# Substitutions in a nanobody directed at YhbY

The starting design was a 122-residue nanobody set against a largely helical surface of YhbY, a ribosome assembly RNA-binding protein from Bacillota.

Target: MYESKLRSKQRATLRGVAMKLDPILHIGKGGVIDTVIKQADDVLTARELIKVKVLENCEYDSREVANILSDTLQCEVIQVIGSRIVLYRRNPEKGQYDDYL

Starting design: EVQLVESGGGLVQPGRSLTLSCAASGFTSSYKLMGWYRQAPGKQRELVALIYDDYKRYADSVKGRFTISRDNAKNSIYLQMNSLRPEDTALYYCAKYEAKRFGGKERFYDYWGQGTQVTVSS

Predicted starting complex, target first:
């Protein structure tokens, strides 16, 4: 349902920036419930580029979690590596990463 | 057999209200994302509203005017459209995104209704 708005070059740049980020959100045994979605929404709005960790006790793998979050939050999936997901969504009031794009 | 059926469209004057309904049947997964999209002639389909349990998200152009809701007992979602404008004229689609397990892997499928026409005109 979400259609990407970023070009390959833009995505590659954001992946590089995201290498330095620590996960701000962990998804575990409860899975992707509406409270987790609300937390992810709030941190995306505040920071625009975030890293999420999917814990071993989560019944969904990282790609599945990334798809759920991308569709629900209408955000870009920049990277999925191991247990980590990088998400991006521009906040028009901030544009923190606009210079990178 | 998965089915989405929209209803409630029509011709209304600017400033008036409509309620759209979408009845879902045949869905078996616990994946809960549903929404409303619209397509005006000559334009691409655009998101109007999404609902995932109690979480709701709206396109900027409809915030404060439209409200999405769900009735789990009827397997239905609704779109309350207030303060309608000519720019809201479009074919409105109900959509459900569903994950199904096949061969031990989850796969994601988009399901769409046939649409219900909303025309806002003097």
């Amino acid at each position: 349902m979400y259609e990407s708005k970023l070009r390959s070059k833009q995505r590659a740049t954001l992946r590089g920036v995201a290498m330095k980020l620590d996960p701000i959100l962990h998804i575990g045994k409860g899975g992707v419930i509406d409270t987790v979605i609300k937390q992810a929404d709030d941190v995306l709005t505040a920071r625009e580029l975030i890293k999420v960790k999917v814990l071993e006790n989560c019944e969904y793998d990282s790609r599945e979690v990334a798809n759920i979050l991308s569709d629900t939050l209408q955000c870009e999936v920049i990277q999925v590596i191991g247990s980590r997901i990088v998400l991006y969504r521009r906040n028009p009031e901030k544009g923190q990463y606009d210079d990178y794009l | 057999e998965v089915q989405l059926v929209e209803s409630g469209g029509g011709l209304v004057q600017p400033g008036r209200s409509l309620t759209l309904s979408c009845a879902a049947s045949g869905f078996t997964s616990s994946y809960k994302l549903m929404g409303w999209y619209r397509q005006a002639p000559g334009k691409q389909r655009e998101l109007v509203a999404l609902i995932y349990d109690d979480y709701k998200r709206y396109a900027d152009s409809v915030k404060g005017r439209f409200t999405i809701s769900r009735d789990n007992a009827k397997n239905s979602i609704y779109l309350q459209m207030n303060s309608l404008r000519p720019e809201d004229t479009a074919l409105y689609y109900c959509a459900k995104y569903e994950a199904k397990r096949f061969g031990g892997k989850e796969r994601f499928y988009d399901y769409w209704g046939q649409g219900t026409q909303v025309t806002v005109s003097s």

With each chain numbered sequentially, the binder's CDR2 lay across target Ile37, Asp41 and Thr72. CDR1 met Ile68, Asp71 and Thr72, while CDR3 reached Met1 and the area around Glu64. All structures and outcomes here were computed, not measured. Each design was compared with the best so far, called the parent.

## D53L + R57F

Binder Asp53 sat against the like-charged target Asp34, and binder Arg57 formed a salt bridge with Asp41 while touching Leu73 and Gln74. With both substitutions, predicted affinity fell sharply. No reliable pose emerged. Losing the salt bridge was a plausible cause, although neither change was tested alone.

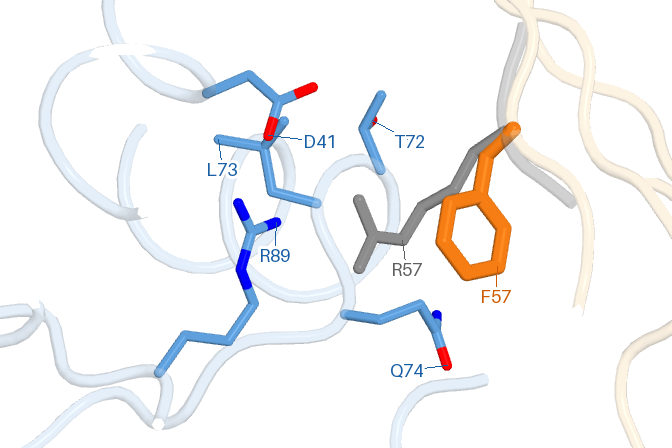
R57F, overlaid on the parent's pose near target Asp41, Leu73, Gln74 and Arg89, with the old side chain gray, the new one orange and target residues blue. Here and below, any dashes link polar atoms that lie close in one sampled model; some don't hold up in repeat predictions, and the text doesn't count them.

## F108Y

Phe108 in the binder's CDR3 rested on target Glu64 and Asn67. Modelled affinity was maintained, and the parent was kept. Tyr108 touched only Glu64, suggesting that the added hydroxyl was tolerated but offered nothing useful.

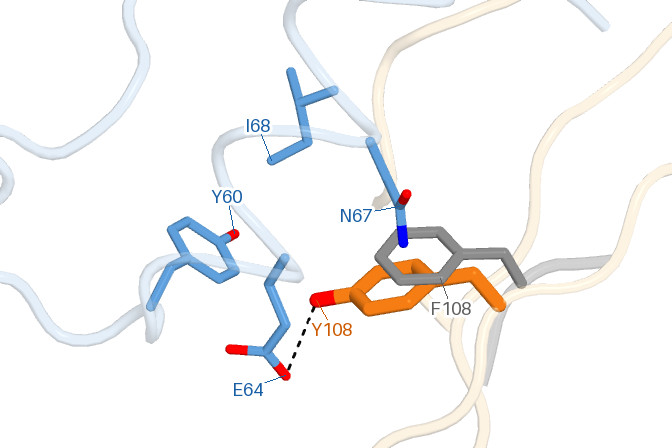
F108Y beside target Tyr60, Glu64, Asn67 and Ile68.

## A99L

Binder Ala99, in CDR3, had no consistent contact with the target. The prediction for A99L was stronger binding, and this design became the parent. Leu99 reached target Tyr60 and Glu64, and binder Arg101 gained a salt bridge to Glu64. The longer nonpolar side chain probably filled space that alanine left open.

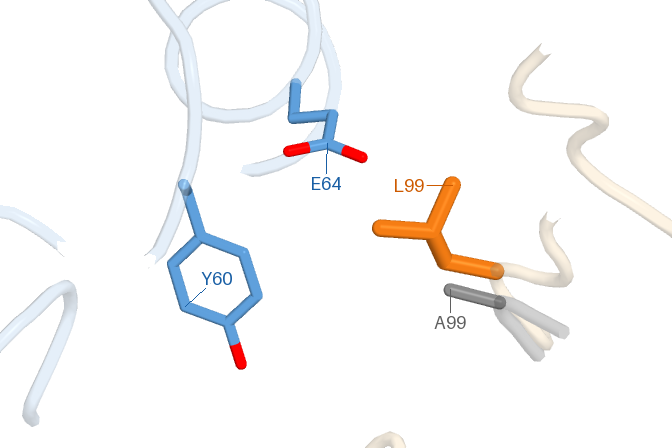
A99L beside target Tyr60 and Glu64.

## K32N

Binder Lys32, in CDR1, made no lasting contact with the target. K32N greatly weakened computed binding. The binder could not be placed with confidence, and the contacts did not explain why. An indirect role in shaping the loop was possible.

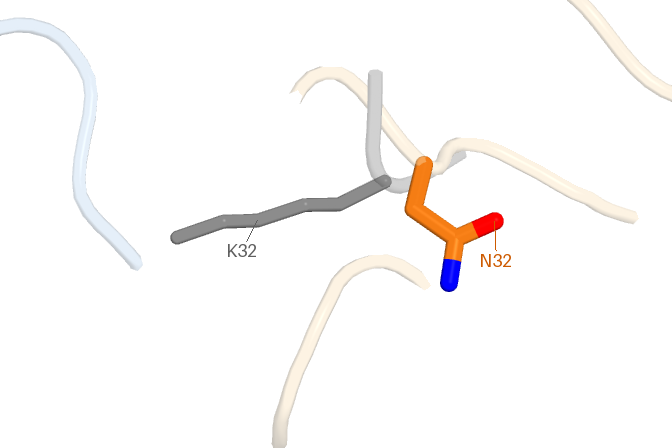
K32N, with no target residue near enough to be drawn.

## Y31L + Y97W

Binder Tyr31 lay on target Ile68, while binder Tyr97 touched Met1 and hydrogen-bonded to its backbone. According to the prediction, the pair made the binder far worse at holding the target. No dependable complex resulted. Either the lost ring at 31 or the bulkier ring at 97 could have spoiled the fit.

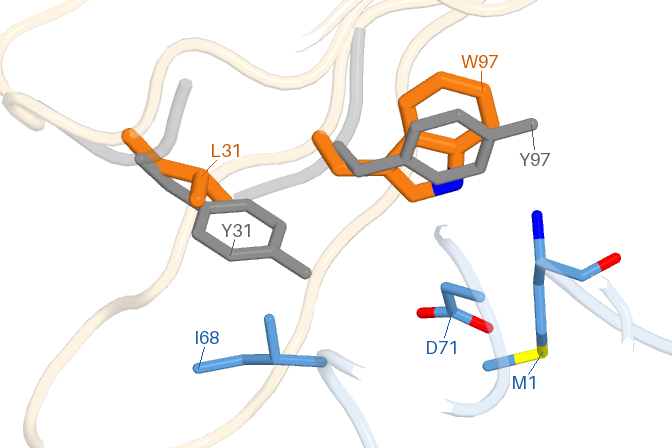
Y31L + Y97W, overlaid on the parent's pose near target Met1, Ile68 and Asp71.

## Y52L

Tyr52 in the binder's CDR2 hydrogen-bonded to the backbone of target Val32 and nestled among Ile37, Ile68 and Thr72. The computed verdict on binding was strongly unfavorable. The pose became uncertain, perhaps because leucine supplied neither the hydroxyl nor the broad face of the ring.

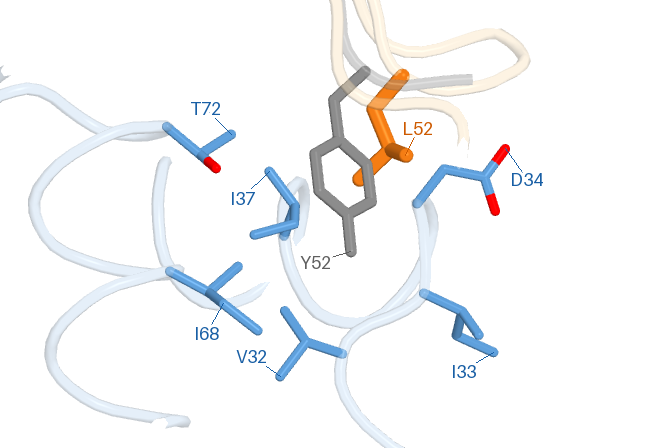
Y52L among target Val32, Ile37, Ile68 and Thr72.

## D54H

Binder Asp54 made a backbone hydrogen bond to target Asp34, with their negative charges close together. With histidine there, expected affinity stayed about level, and the parent stood. His54 kept the bond and leaned on Asp34. Relieving this repulsion apparently mattered little, and the backbone bond did not require aspartate.

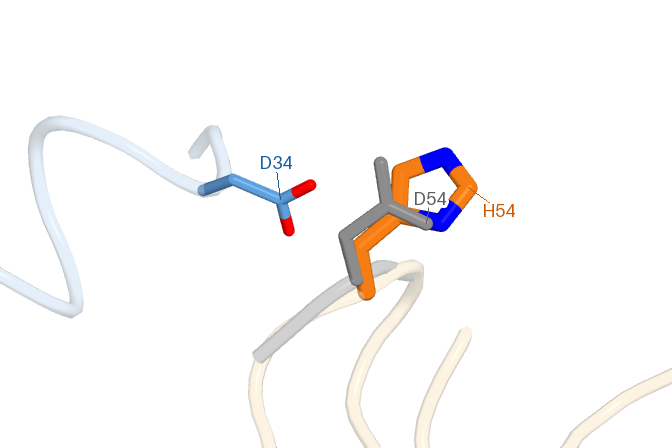
D54H beside target Asp34.

## Y31D + D54S

Binder Tyr31 contacted target Ile68, and binder Asp54 bonded through its backbone to Asp34. Predicted affinity worsened. Ser54 added a hydrogen bond to Asp34, but Asp31 made no stable contact, and binder Tyr55 lost its packing against Asp41. Trading a ring for a charge near nonpolar Ile68 may have outweighed the new bond, though the effects were not separated.

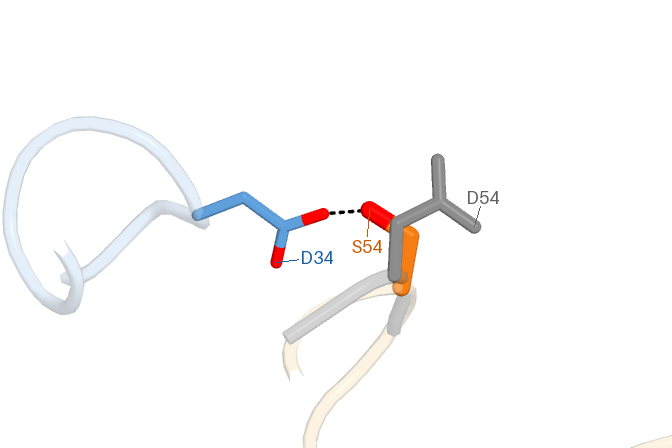
D54S beside target Asp34.

## D54E + E106L

Binder Asp54 lay near target Asp34, while binder Glu106 touched Glu64 and sat close to the negative charges of both Asp61 and Glu64. Modelled binding went up, and both substitutions were carried forward. Glu54 kept the backbone bond without the close charge pairing, Leu106 rested on Glu64, and binder Leu99 exchanged contact with Glu64 for Ile68. Reduced repulsion at either site could have contributed.

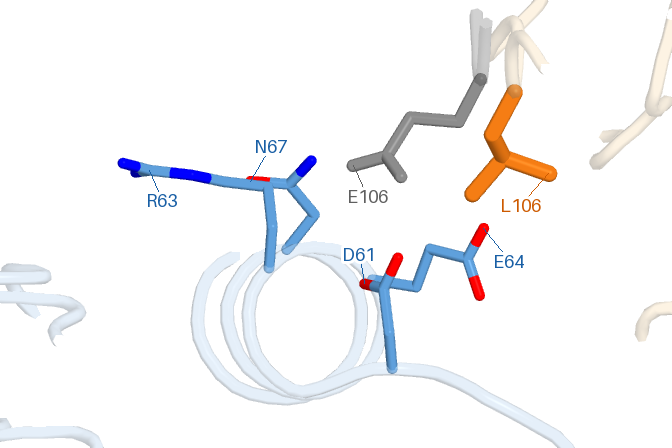
E106L near target Asp61, Arg63, Glu64 and Asn67.

## L33Y

Leu33 in the binder's CDR1 fitted against target Asp71 and Thr72. The predicted effect of L33Y was to weaken binding severely. No trustworthy pose was found, possibly because the larger, rigid ring had too little room against this helix.

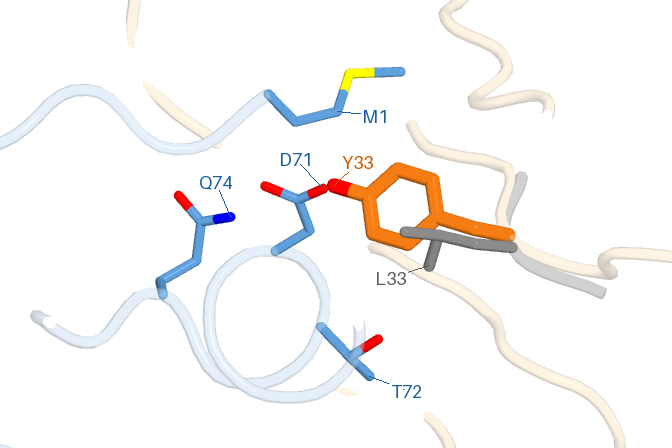
L33Y near target Met1, Asp71, Thr72 and Gln74.

## Y97Q

In the parent, binder Tyr97 only grazed target Met1. Y97Q was predicted to make the binder better at holding the target, and it was adopted. Gln97 packed against Met1 and hydrogen-bonded to Asp71, while binder Leu106 gained contact with Tyr60. The flexible amide probably helped by restoring a link to Asp71 that tyrosine had made in the starting design.

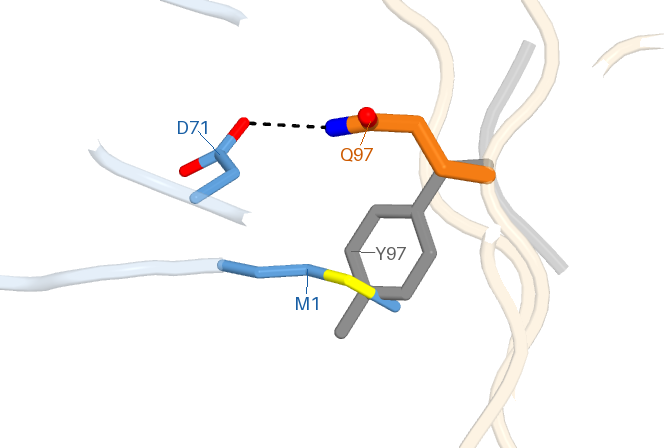
Y97Q beside target Met1 and Asp71.

## L106I + F108Y

Binder Leu106 touched target Tyr60 and Glu64, with a backbone hydrogen bond to the latter, and binder Phe108 covered Asn67 and Ile68. For this pair, the binding prediction was unfavorable. Ile106 scarcely reached Glu64, Tyr108 retained only Asn67, and binder Leu33 lost Thr72. Because F108Y alone had been neutral, isoleucine's branching near the backbone was a suspect, but that earlier comparison used a different parent.

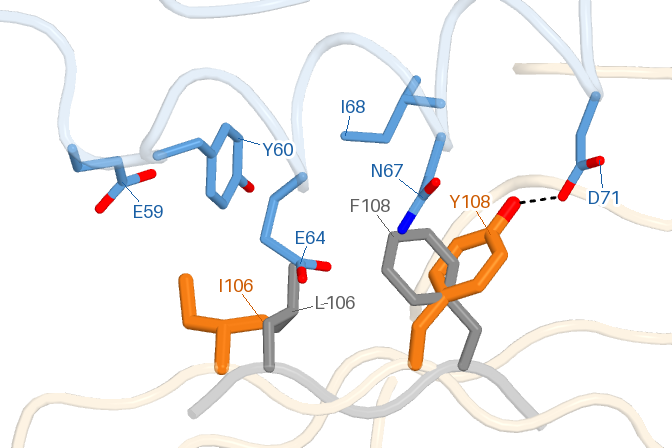
L106I + F108Y near target Tyr60, Glu64, Asn67 and Ile68.

## Y55L + R57S

Binder Tyr55 hydrogen-bonded to target Asp41 and also touched Ile37, Lys38, Thr72 and Leu73. Binder Arg57 formed a salt bridge with Asp41 and bonded to the Leu73 backbone. With both replaced, computed affinity dropped steeply. The binder had no well-defined placement, plausibly because the shorter side chains gave up both polar links to Asp41 and much of the surrounding packing.

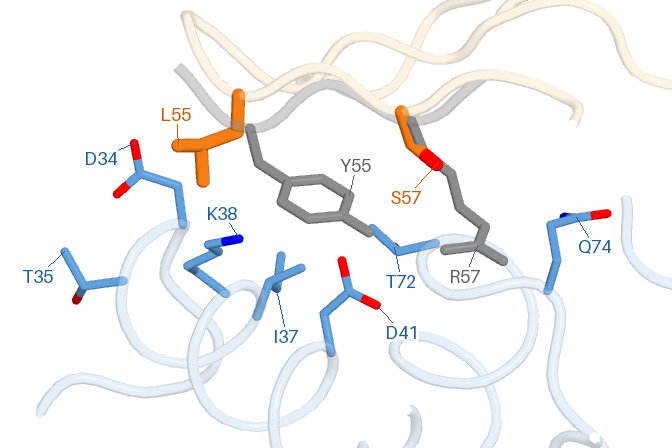
Y55L + R57S, overlaid on the parent's pose near target Ile37, Lys38, Asp41, Thr72 and Gln74.

## E54K + L106N

Binder Glu54 and Leu106 made backbone hydrogen bonds to target Asp34 and Glu64, respectively, and Leu106 also lay against Tyr60 and Glu64. Predicted affinity improved, making this design the parent. Both backbone bonds survived, and Asn106 added a hydrogen bond to Glu64. Elsewhere, binder Leu99 and Asp110 gained contacts with Tyr60 and Met1, while some contacts with Asp71 and Leu73 disappeared. The amide's bond or lysine's charge near an acidic surface might have helped, although Lys54 formed no salt bridge and neither substitution was isolated.

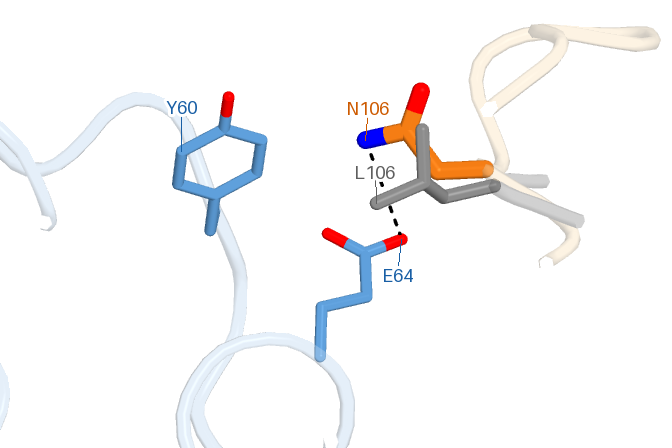
L106N beside target Tyr60 and Glu64.

## Y52L in the updated parent

Binder Tyr52 still bonded to the backbone of target Val32 and touched Ile37, Ile68 and Thr72. The prediction put binding far below the parent's. Leu52 kept Ile37 and Thr72 but lost Ile68 and the Val32 bond, supporting the inference that this site called for tyrosine's reach and hydroxyl. Contacts gained elsewhere did not compensate.

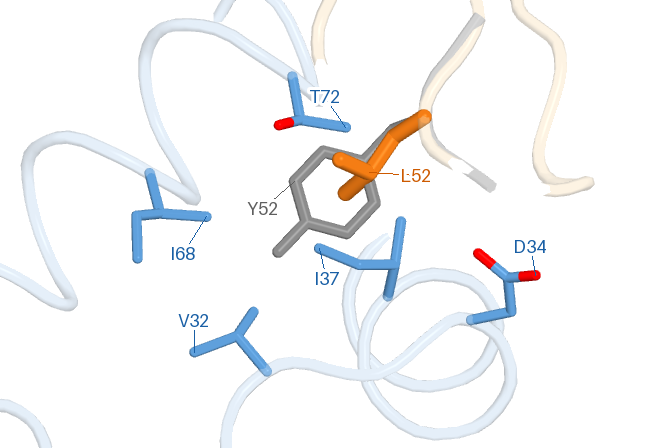
Y52L near target Val32, Asp34, Ile37, Ile68 and Thr72.

## L50D

Leu50 in the binder's CDR2 lay against target Thr72 and Gln74. L50D greatly weakened modelled binding. No credible pose remained. Burying a carboxylate in place of a nonpolar side chain was probably costly, particularly near target Asp71.

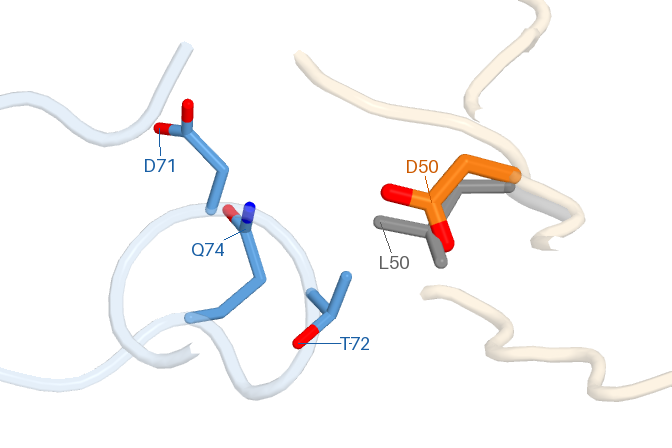
L50D, overlaid on the parent's pose near target Asp71, Thr72 and Gln74.

## F108I

Binder Phe108 spanned target Glu64, Asn67 and Ile68. According to the prediction, F108I left the binder worse at holding the target. Ile108 only brushed those residues, although other binder positions gained contacts. A flat ring seemed to cover this stretch of helix better than a shorter, branched side chain.

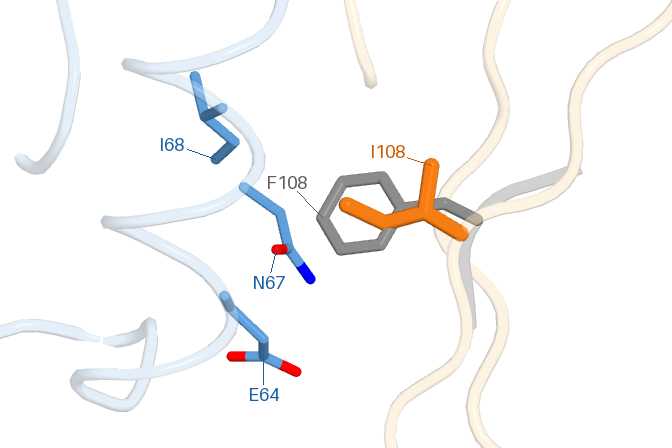
F108I beside target Glu64, Asn67 and Ile68.

## D54K + Y97Q + A99L + E106N

The best design came from the E54K + L106N step and carried these four net substitutions. It was predicted to bind far better than the starting design, with a confidently modelled interface.

Final design: EVQLVESGGGLVQPGRSLTLSCAASGFTSSYKLMGWYRQAPGKQRELVALIYDKYKRYADSVKGRFTISRDNAKNSIYLQMNSLRPEDTALYYCAKQELKRFGGKNRFYDYWGQGTQVTVSS

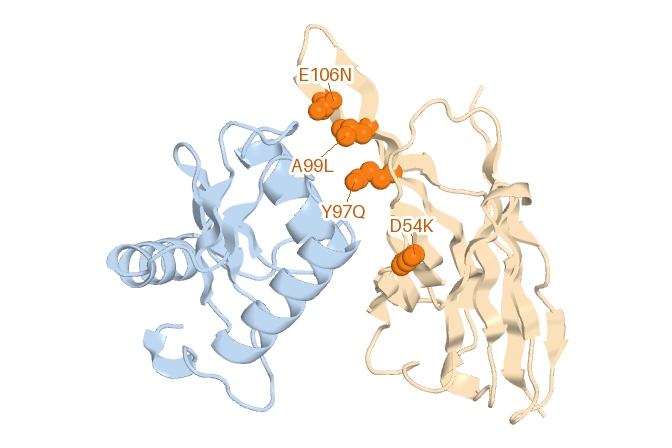
The final complex, with the target pale blue, the binder pale orange and side chains that differ from the start as orange spheres.

The predictions favored preserving the binder's CDR2 core: nonpolar Leu50 against target Thr72 and Gln74, Tyr52 reaching the Val32 backbone past Ile37 and Ile68, and Tyr55 and Arg57 engaging Asp41. The last two were changed only in paired substitutions, so their individual weights remained uncertain. Position 54 bonded through its backbone and accepted varied side chains. In CDR1, the favored designs retained Tyr31, Leu33 and even Lys32, which had no steady partner.

In the binder's CDR3, the predictions favored an amide at 97 for target Asp71, leucine at 99 for Tyr60, a neutral hydrogen-bonding residue at 106 for Glu64, and an aromatic ring at 108. They argued against acidic side chains at 50 and, less certainly, at 31 and 106. They also disfavored a bulky ring at 33 and aliphatic replacements for the well-seated rings at 52 and 108.